User: What is the target, and where does the binder sit on it?

Advisor: It is a bacterial YchJ-like middle NTF2-like domain-containing protein. The site spans a helical patch and neighbouring strands, which a 94-residue minibinder meets with a loop and its second and third helices. All structures and binding changes here are computed predictions, not lab measurements.

User: Here is the target: MPTETNGLCPCGSQKEYRDCCGRFLEKKALPPTAEALMRSRYTAYVKGDLDYLVETDFHEVDREATKAWMQSATFYRLEILKVYRGKALDKKGRIEFKAWYRDEEGEERIHHELSDFEKYKGRWYYSGGLAAT

And the starting binder: QNALSKAQLQAIAQRLLKEAAPVLTPVQYGILKAQLKKAIKDMQQELKTGKKTSKYSLTAKGQIKRLQAIAQKAVRTARRDRRRILGRDHHRRQ

Co-folded model of the target and the binder:
């Protein structure tokens, strides 16, 4: 489950974790784009980093329920399908992606989401999502 | 009336999850599932101790209302996200 300091970022970027999402989860930099934020939030799910998910959500988060759900799901693959805006100079971004996970019973699930992101006071936040079925 | 069994509460929670699922993202669904599971656990503990930790009674009706309220809040949050994403937010520009 945890990234094994042997290298590649769980987000699938083909970069080493410490040069990719690790920079953001370890608070060495802020994600410069909506995509960087989205990849880092996915990596936070993989690594069980609840604080990062709370800090990067524009809305209120139920910490206890979120923690319980993170512990019950094992994410293992991310695929970004489409990126609409969300570059460094934009204030809004939207990303369509698929995330693969295994549930508590070991069943593989593929969930497809259209996610909205917004920049507020210089920081990118996840601001909502719509199931893209 | 008497309190519902754990199994009956689980069945109600599963129905509420199924009804909410079409408007929820994977994260919202997982969080709602966890919230309902916790509420059932809390109600079982409250029945054992006799000590209430919420405004809802431990009668069957109160237990159902408690689960329904949790699911309704999740659905309201999801609908707000949908409105924002589709541009139907109350603050939309002219």
């Amino acid at each position: 489950m945890p990234t094994e300091t042997n290298g590649l970022c769980p987000c699938g970027s083909q970069k080493e974790y410490r040069d990719c999402c690790g920079r953001f989860l370890e608070k060495k930099a802020l994600p410069p784009t909506a995509e960087a934020l989205m990849r880092s939030r996915y990596t936070a799910y993989v690594k069980g980093d609840l604080d990062y998910l709370v800090e990067t959500d524009f809305h209120e988060v139920d910490r206890e329920a979120t923690k319980a759900w993170m512990q019950s799901a094992t994410f293992y693959r991310l695929e970004i399908l489409k990126v609409y805006r969300g570059k460094a100079l934009d204030k809004k971004g939207r990303i369509e992606f698929k995330a693969w996970y295994r549930d508590e019973e070991g069943e593989e699930r593929i969930h497809h989401e259209l996610s909205d992101f917004e920049k507020y006071k210089g920081r990118w936040y996840y601001s909502g999502g719509l199931a893209a079925t | 009336q008497n309190a519902l069994s754990k199994a009956q509460l689980q069945a109600i929670a599963q129905r509420l999850l199924k009804e909410a699922a079409p408007v929820l993202t994977p994260v919202q669904y997982g969080i709602l599932k966890a919230q309902l599971k916790k509420a059932i656990k809390d109600m079982q503990q409250e029945l054992k101790t006799g000590k209430k930790t919420s405004k809802y009674s431990l009668t069957a009706k109160g237990q159902i209302k408690r689960l329904q309220a949790i699911a309704q809040k999740a659905v309201r949050t999801a609908r707000r996200d949908r409105r924002r994403i589709l541009g139907r937010d109350h603050h939309r520009r002219q």

What does A34G+K37R do? In binder helix 2, Ala34 rests on target Ala65, and Lys37 grazes target Glu104.

Advisor: The variant ranks far lower than the start, with no reliable placement. Glycine may cost packing and helix stability, but either swap could be responsible.

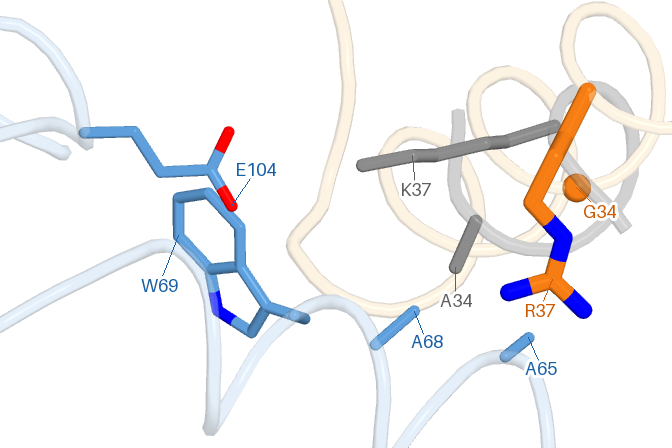
A34G+K37R near target Ala65 and Glu104, with old side chains gray, new ones orange and target residues blue. These views use one predicted model apiece and draw its polar contacts as dashes; the text follows the consensus of the predictions, so the two can differ.

User: And I85Y? In binder helix 3, Ile85 lies against target Arg94, Asp116, Gly129 and Leu130, with a backbone hydrogen bond to Arg94.

Advisor: It ranks far lower and has no dependable pose. The aromatic ring is probably too bulky for this spot.

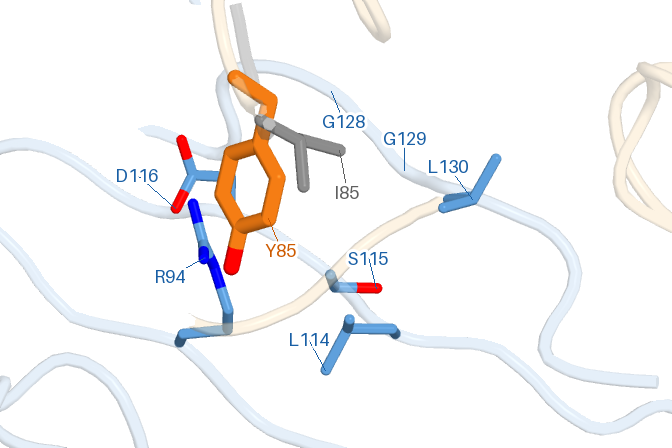
I85Y overlaid on the earlier pose, among target Arg94, Asp116 and Leu130.

User: What about D81V+R84K? In the same helix, Asp81 touches target Gly128, and Arg84 forms a salt bridge with target Glu118.

Advisor: This pair ranks lower, and its position is uncertain. Lysine keeps the charge but may bridge less well, while valine removes a polar group; their effects can't be separated.

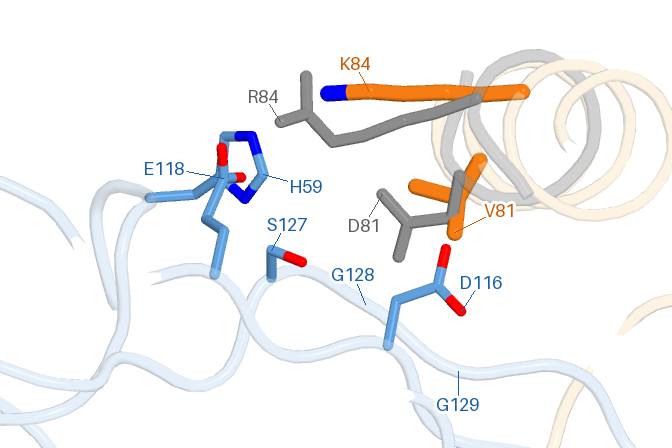
D81V+R84K beside target Glu118 and Gly128.

User: Binder Pro26 opens helix 2 against target His111. How does P26S fare?

Advisor: It ranks far higher and becomes the current lead. Serine keeps target His111 and adds target Tyr101, suggesting that a small polar side chain suits these polar aromatics.

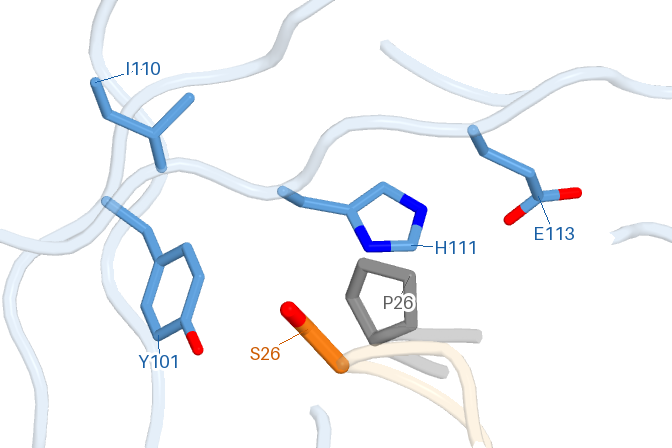
P26S beside target Tyr101 and His111.

User: What of K38E, where the helix 2 lysine leans on target Glu64?

Advisor: That ranks lower than the current lead. Glutamate finds no stable contact, and binder Lys33 loses its salt bridge to target Glu104. Repulsion from target Glu64 is a likely cause.

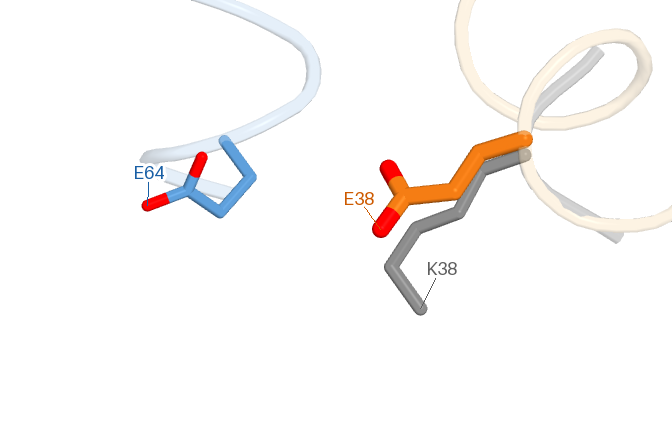
K38E beside target Glu64.

User: And L24Y+R80F? Binder Leu24, in the loop, brushes target Ala131, and Arg80, in helix 3, meets target His59.

Advisor: Together they rank far lower. No trustworthy pose emerges, so contacts can't show which new ring is at fault.

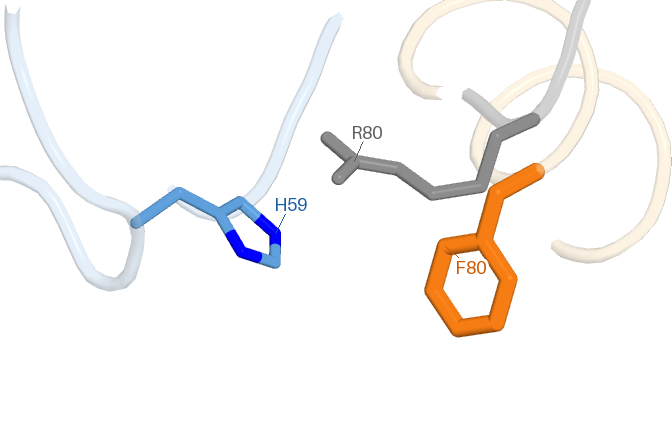
R80F beside target His59.

User: Binder Thr25, also in the loop, nestles against target Glu113, Leu130 and Ala131. What happens with T25Q?

Advisor: The variant ranks far lower, without a settled placement. Glutamine may be too long for the space threonine fills.

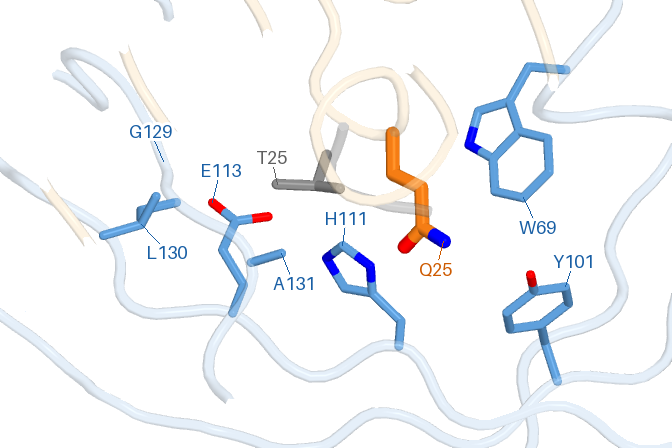
T25Q overlaid on the earlier pose, near target Glu113, Leu130 and Ala131.

User: How about V27P+K41Q in helix 2? Binder Val27 contacts target Trp69 and His111, while binder Lys41 has no lasting partner.

Advisor: It ranks higher, and both swaps join the current lead. Proline keeps valine's partners, and glutamine stays free. Binder Ser26 gains contact with target Trp69 and a hydrogen bond to target His111, and binder Ile31 reaches target Thr66. Proline may settle the helix's first turn, though neither swap is isolated.

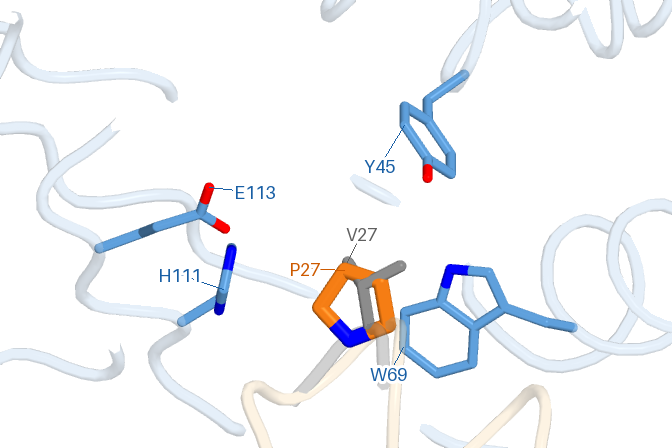
V27P beside target Trp69 and His111.

User: And D89R, where the helix 3 aspartate has no consistent target contact?

Advisor: The ranking hardly moves, so the swap isn't kept. Arginine finds no steady partner either. Binder Thr25 loses target Ala131, and binder Lys33 its bridge to target Glu104, apparently at little cost.

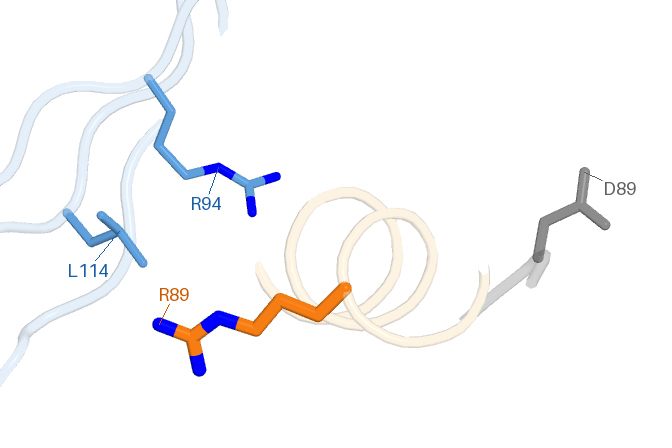
D89R near target Arg94 and Leu114, with the old binder overlaid on the new pose.

User: What about K38M+I85K? Binder Lys38 touches target Glu64. Binder Ile85 contacts target Leu114, Asp116, Gly129 and Leu130, and has its backbone bond to target Arg94.

Advisor: This one ranks far lower and can't be placed reliably. Putting a charge between the target's leucines is plausibly costly, though methionine may contribute.

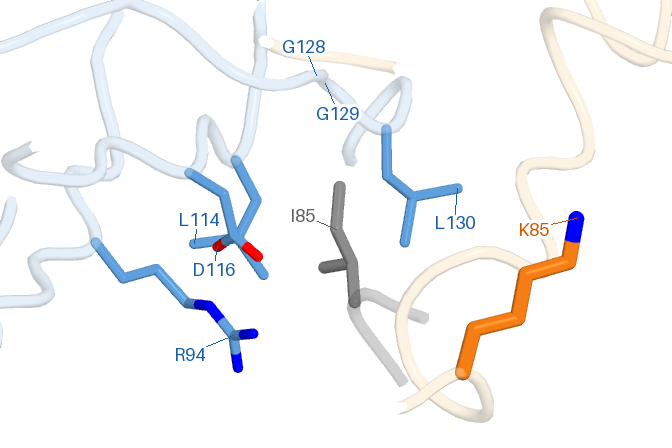
I85K overlaid on the earlier pose, among target Arg94, Leu114 and Leu130.

User: Binder Gln28, in helix 2, only skims target Gly129. How does Q28N rank?

Advisor: Far lower, with no clear pose. So slight a contact doesn't explain it, but asparagine's weaker preference for helices might.

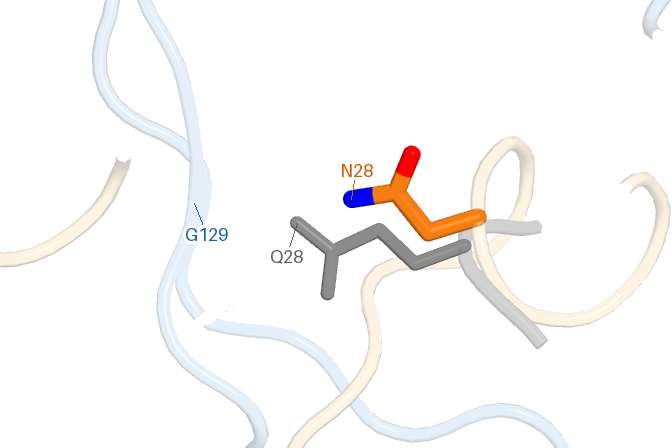
Q28N near target Gly129.

User: And P27V+R82I? Binder Pro27 sits on target Trp69 and His111, and Arg82, in binder helix 3, on target Leu130.

Advisor: It ranks about level, and the current lead stays. Both new side chains keep those partners. Binder Gln35 gains target Asp62, binder Ile31 loses target Ala65, and binder Ser26 loses its target Trp69 contact and His111 hydrogen bond. Proline seems dispensable, at least alongside R82I.

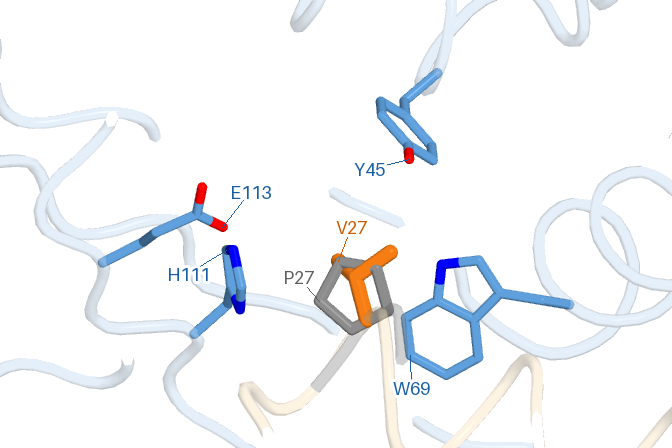
P27V beside target Trp69 and His111.

User: What does P27K do at that same aromatic patch?

Advisor: It ranks far lower. Lysine touches target Trp69 but approaches target Arg41, which probably repels it. Binder Gln35 again gains target Asp62, while binder Ser26 suffers the same losses and binder Lys33 gives up its salt bridge.

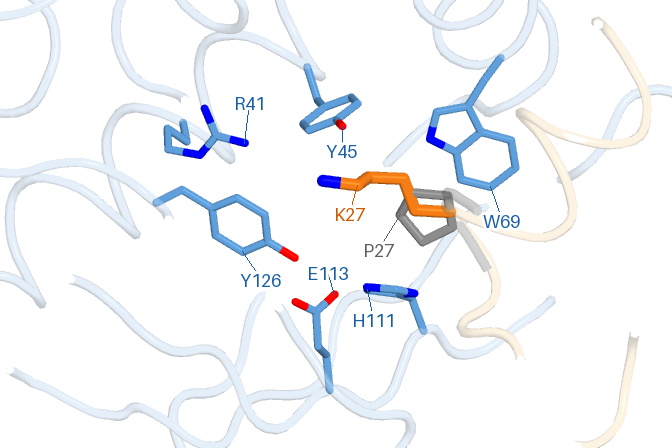
P27K near target Arg41, Trp69 and His111.

User: And P27L, replacing the same proline?

Advisor: Leucine also ranks far lower. It meets target Tyr45 and Trp69 but leaves His111. Binder Ser26 and Ile31 both lose target Trp69, although binder Lys38 gains a salt bridge with target Glu64. Side chains larger than valine seem to crowd this patch.

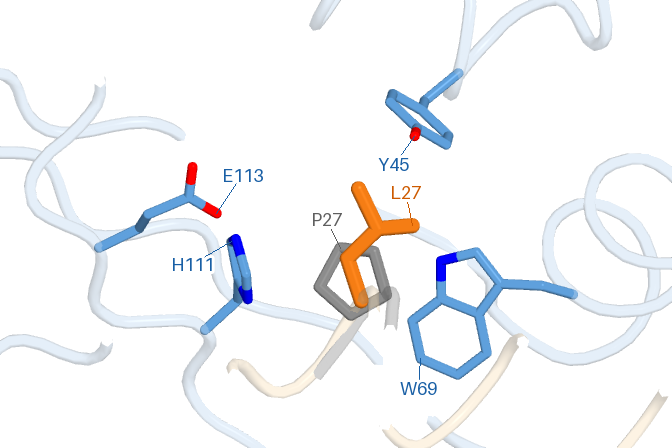
P27L beside target Tyr45 and Trp69.

User: In the current lead, Asp81 lightly touches target Ser127, Gly128 and Gly129. What about D81H?

Advisor: The swap ranks lower. Histidine rests on target Gly128, but a ring may suit this stretch of backbone less than a compact carboxylate does.

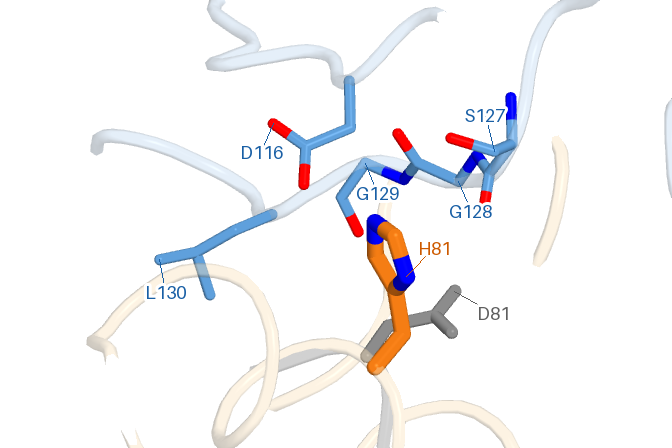
D81H along target Ser127, Gly128 and Gly129.

User: Binder Gly30, in helix 2, just reaches target Trp69. How does G30V do?

Advisor: It ranks far lower, leaving the pose unresolved. There may be no room for a branched side chain beside the tryptophan.

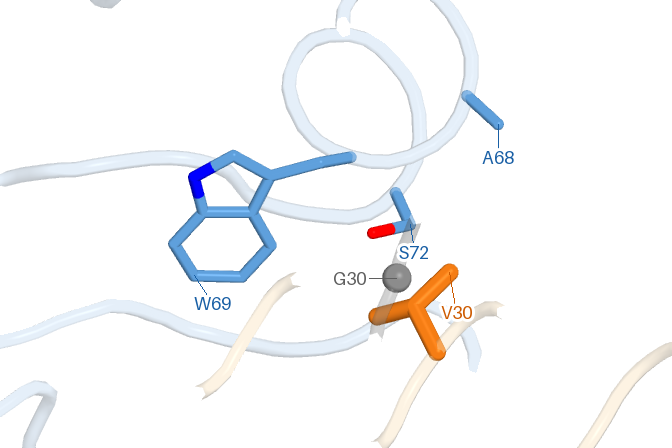
G30V near target Ala68, Trp69 and Ser72.

User: And G30E, facing that same tryptophan?

Advisor: Again the variant ranks far lower, with no credible placement. Since nonpolar and charged replacements fare alike, size is the likelier problem.

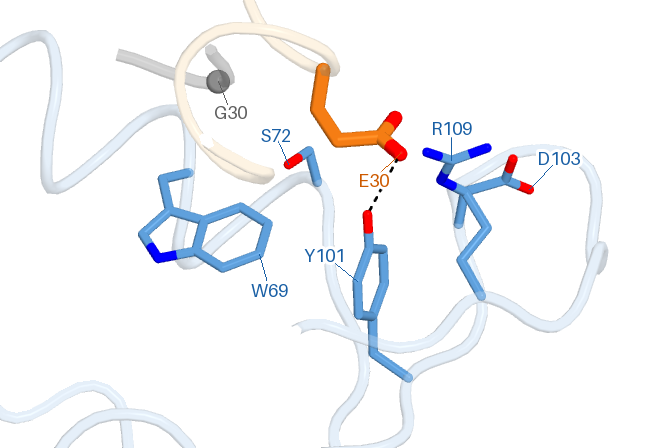
G30E near target Trp69, Tyr101 and Asp103.

User: What of S26D? Binder Ser26 touches target Trp69, Tyr101 and His111, and hydrogen-bonds to that histidine.

Advisor: This ranks higher and becomes the current lead. Aspartate contacts target Tyr101 and His111, now hydrogen-bonding to the tyrosine. The target Trp69 contact and binder Lys33's salt bridge disappear. A carboxylate is a good acceptor for a tyrosine hydroxyl, which may explain the gain.

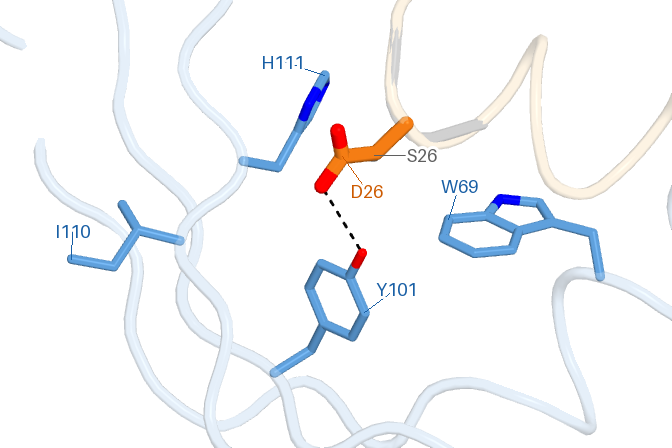
S26D beside target Tyr101 and His111.

User: And K38Y+R92E? Binder Lys38 lies against target Glu64, while Arg92, in binder helix 3, has no regular partner.

Advisor: The rank is essentially unchanged, and neither swap is kept. Tyrosine still touches target Glu64 and the new glutamate stays free, so binder position 38 may not need a positive charge.

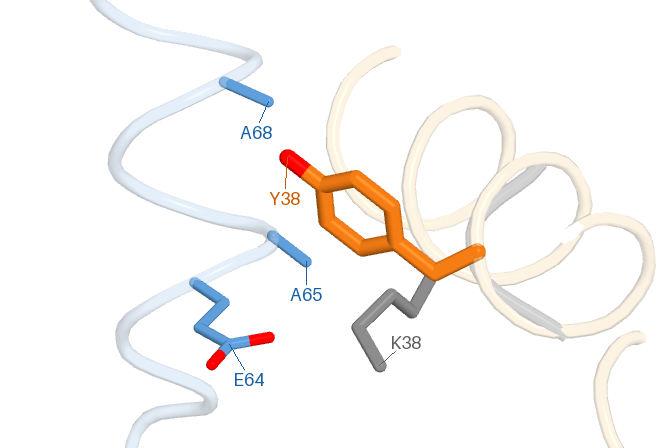
K38Y near target Glu64, Ala65 and Ala68.

User: Which design is best overall?

Advisor: The one carrying P26D+V27P+K41Q, which ranks far higher than the start and has a confidently predicted interface: QNALSKAQLQAIAQRLLKEAAPVLTDPQYGILKAQLKKAIQDMQQELKTGKKTSKYSLTAKGQIKRLQAIAQKAVRTARRDRRRILGRDHHRRQ

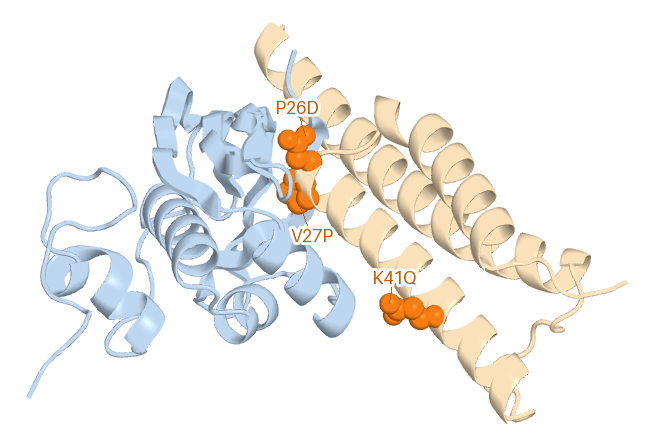
The final complex, with the target pale blue, the binder pale orange and the side chains of P26D+V27P+K41Q as orange spheres.

User: What does this target want from a binder?

Advisor: The predictions favor compact residues where the binder's loop enters helix 2. That means threonine at 25, a small polar residue at 26, preferably aspartate facing target Tyr101, and proline or perhaps valine at 27 against target Trp69 and His111. They also favor keeping binder Gln28 and Gly30. Further along, binder Ile31 and Ala34 cover target Ala65, and binder Gln35 hydrogen-bonds to target Asp62.

In helix 3, the modelled interface uses binder Ile85 and Leu86 against target Leu130, binder Asp81 bonded to the backbone of target Gly129, and salt bridges from binder Arg84 to target Glu118 and binder Asp89 to target Arg94.

The predictions argue against larger side chains at binder positions 25, 27 and 30, rings at 81 and 85, and like charges beside target Arg41 or Glu64.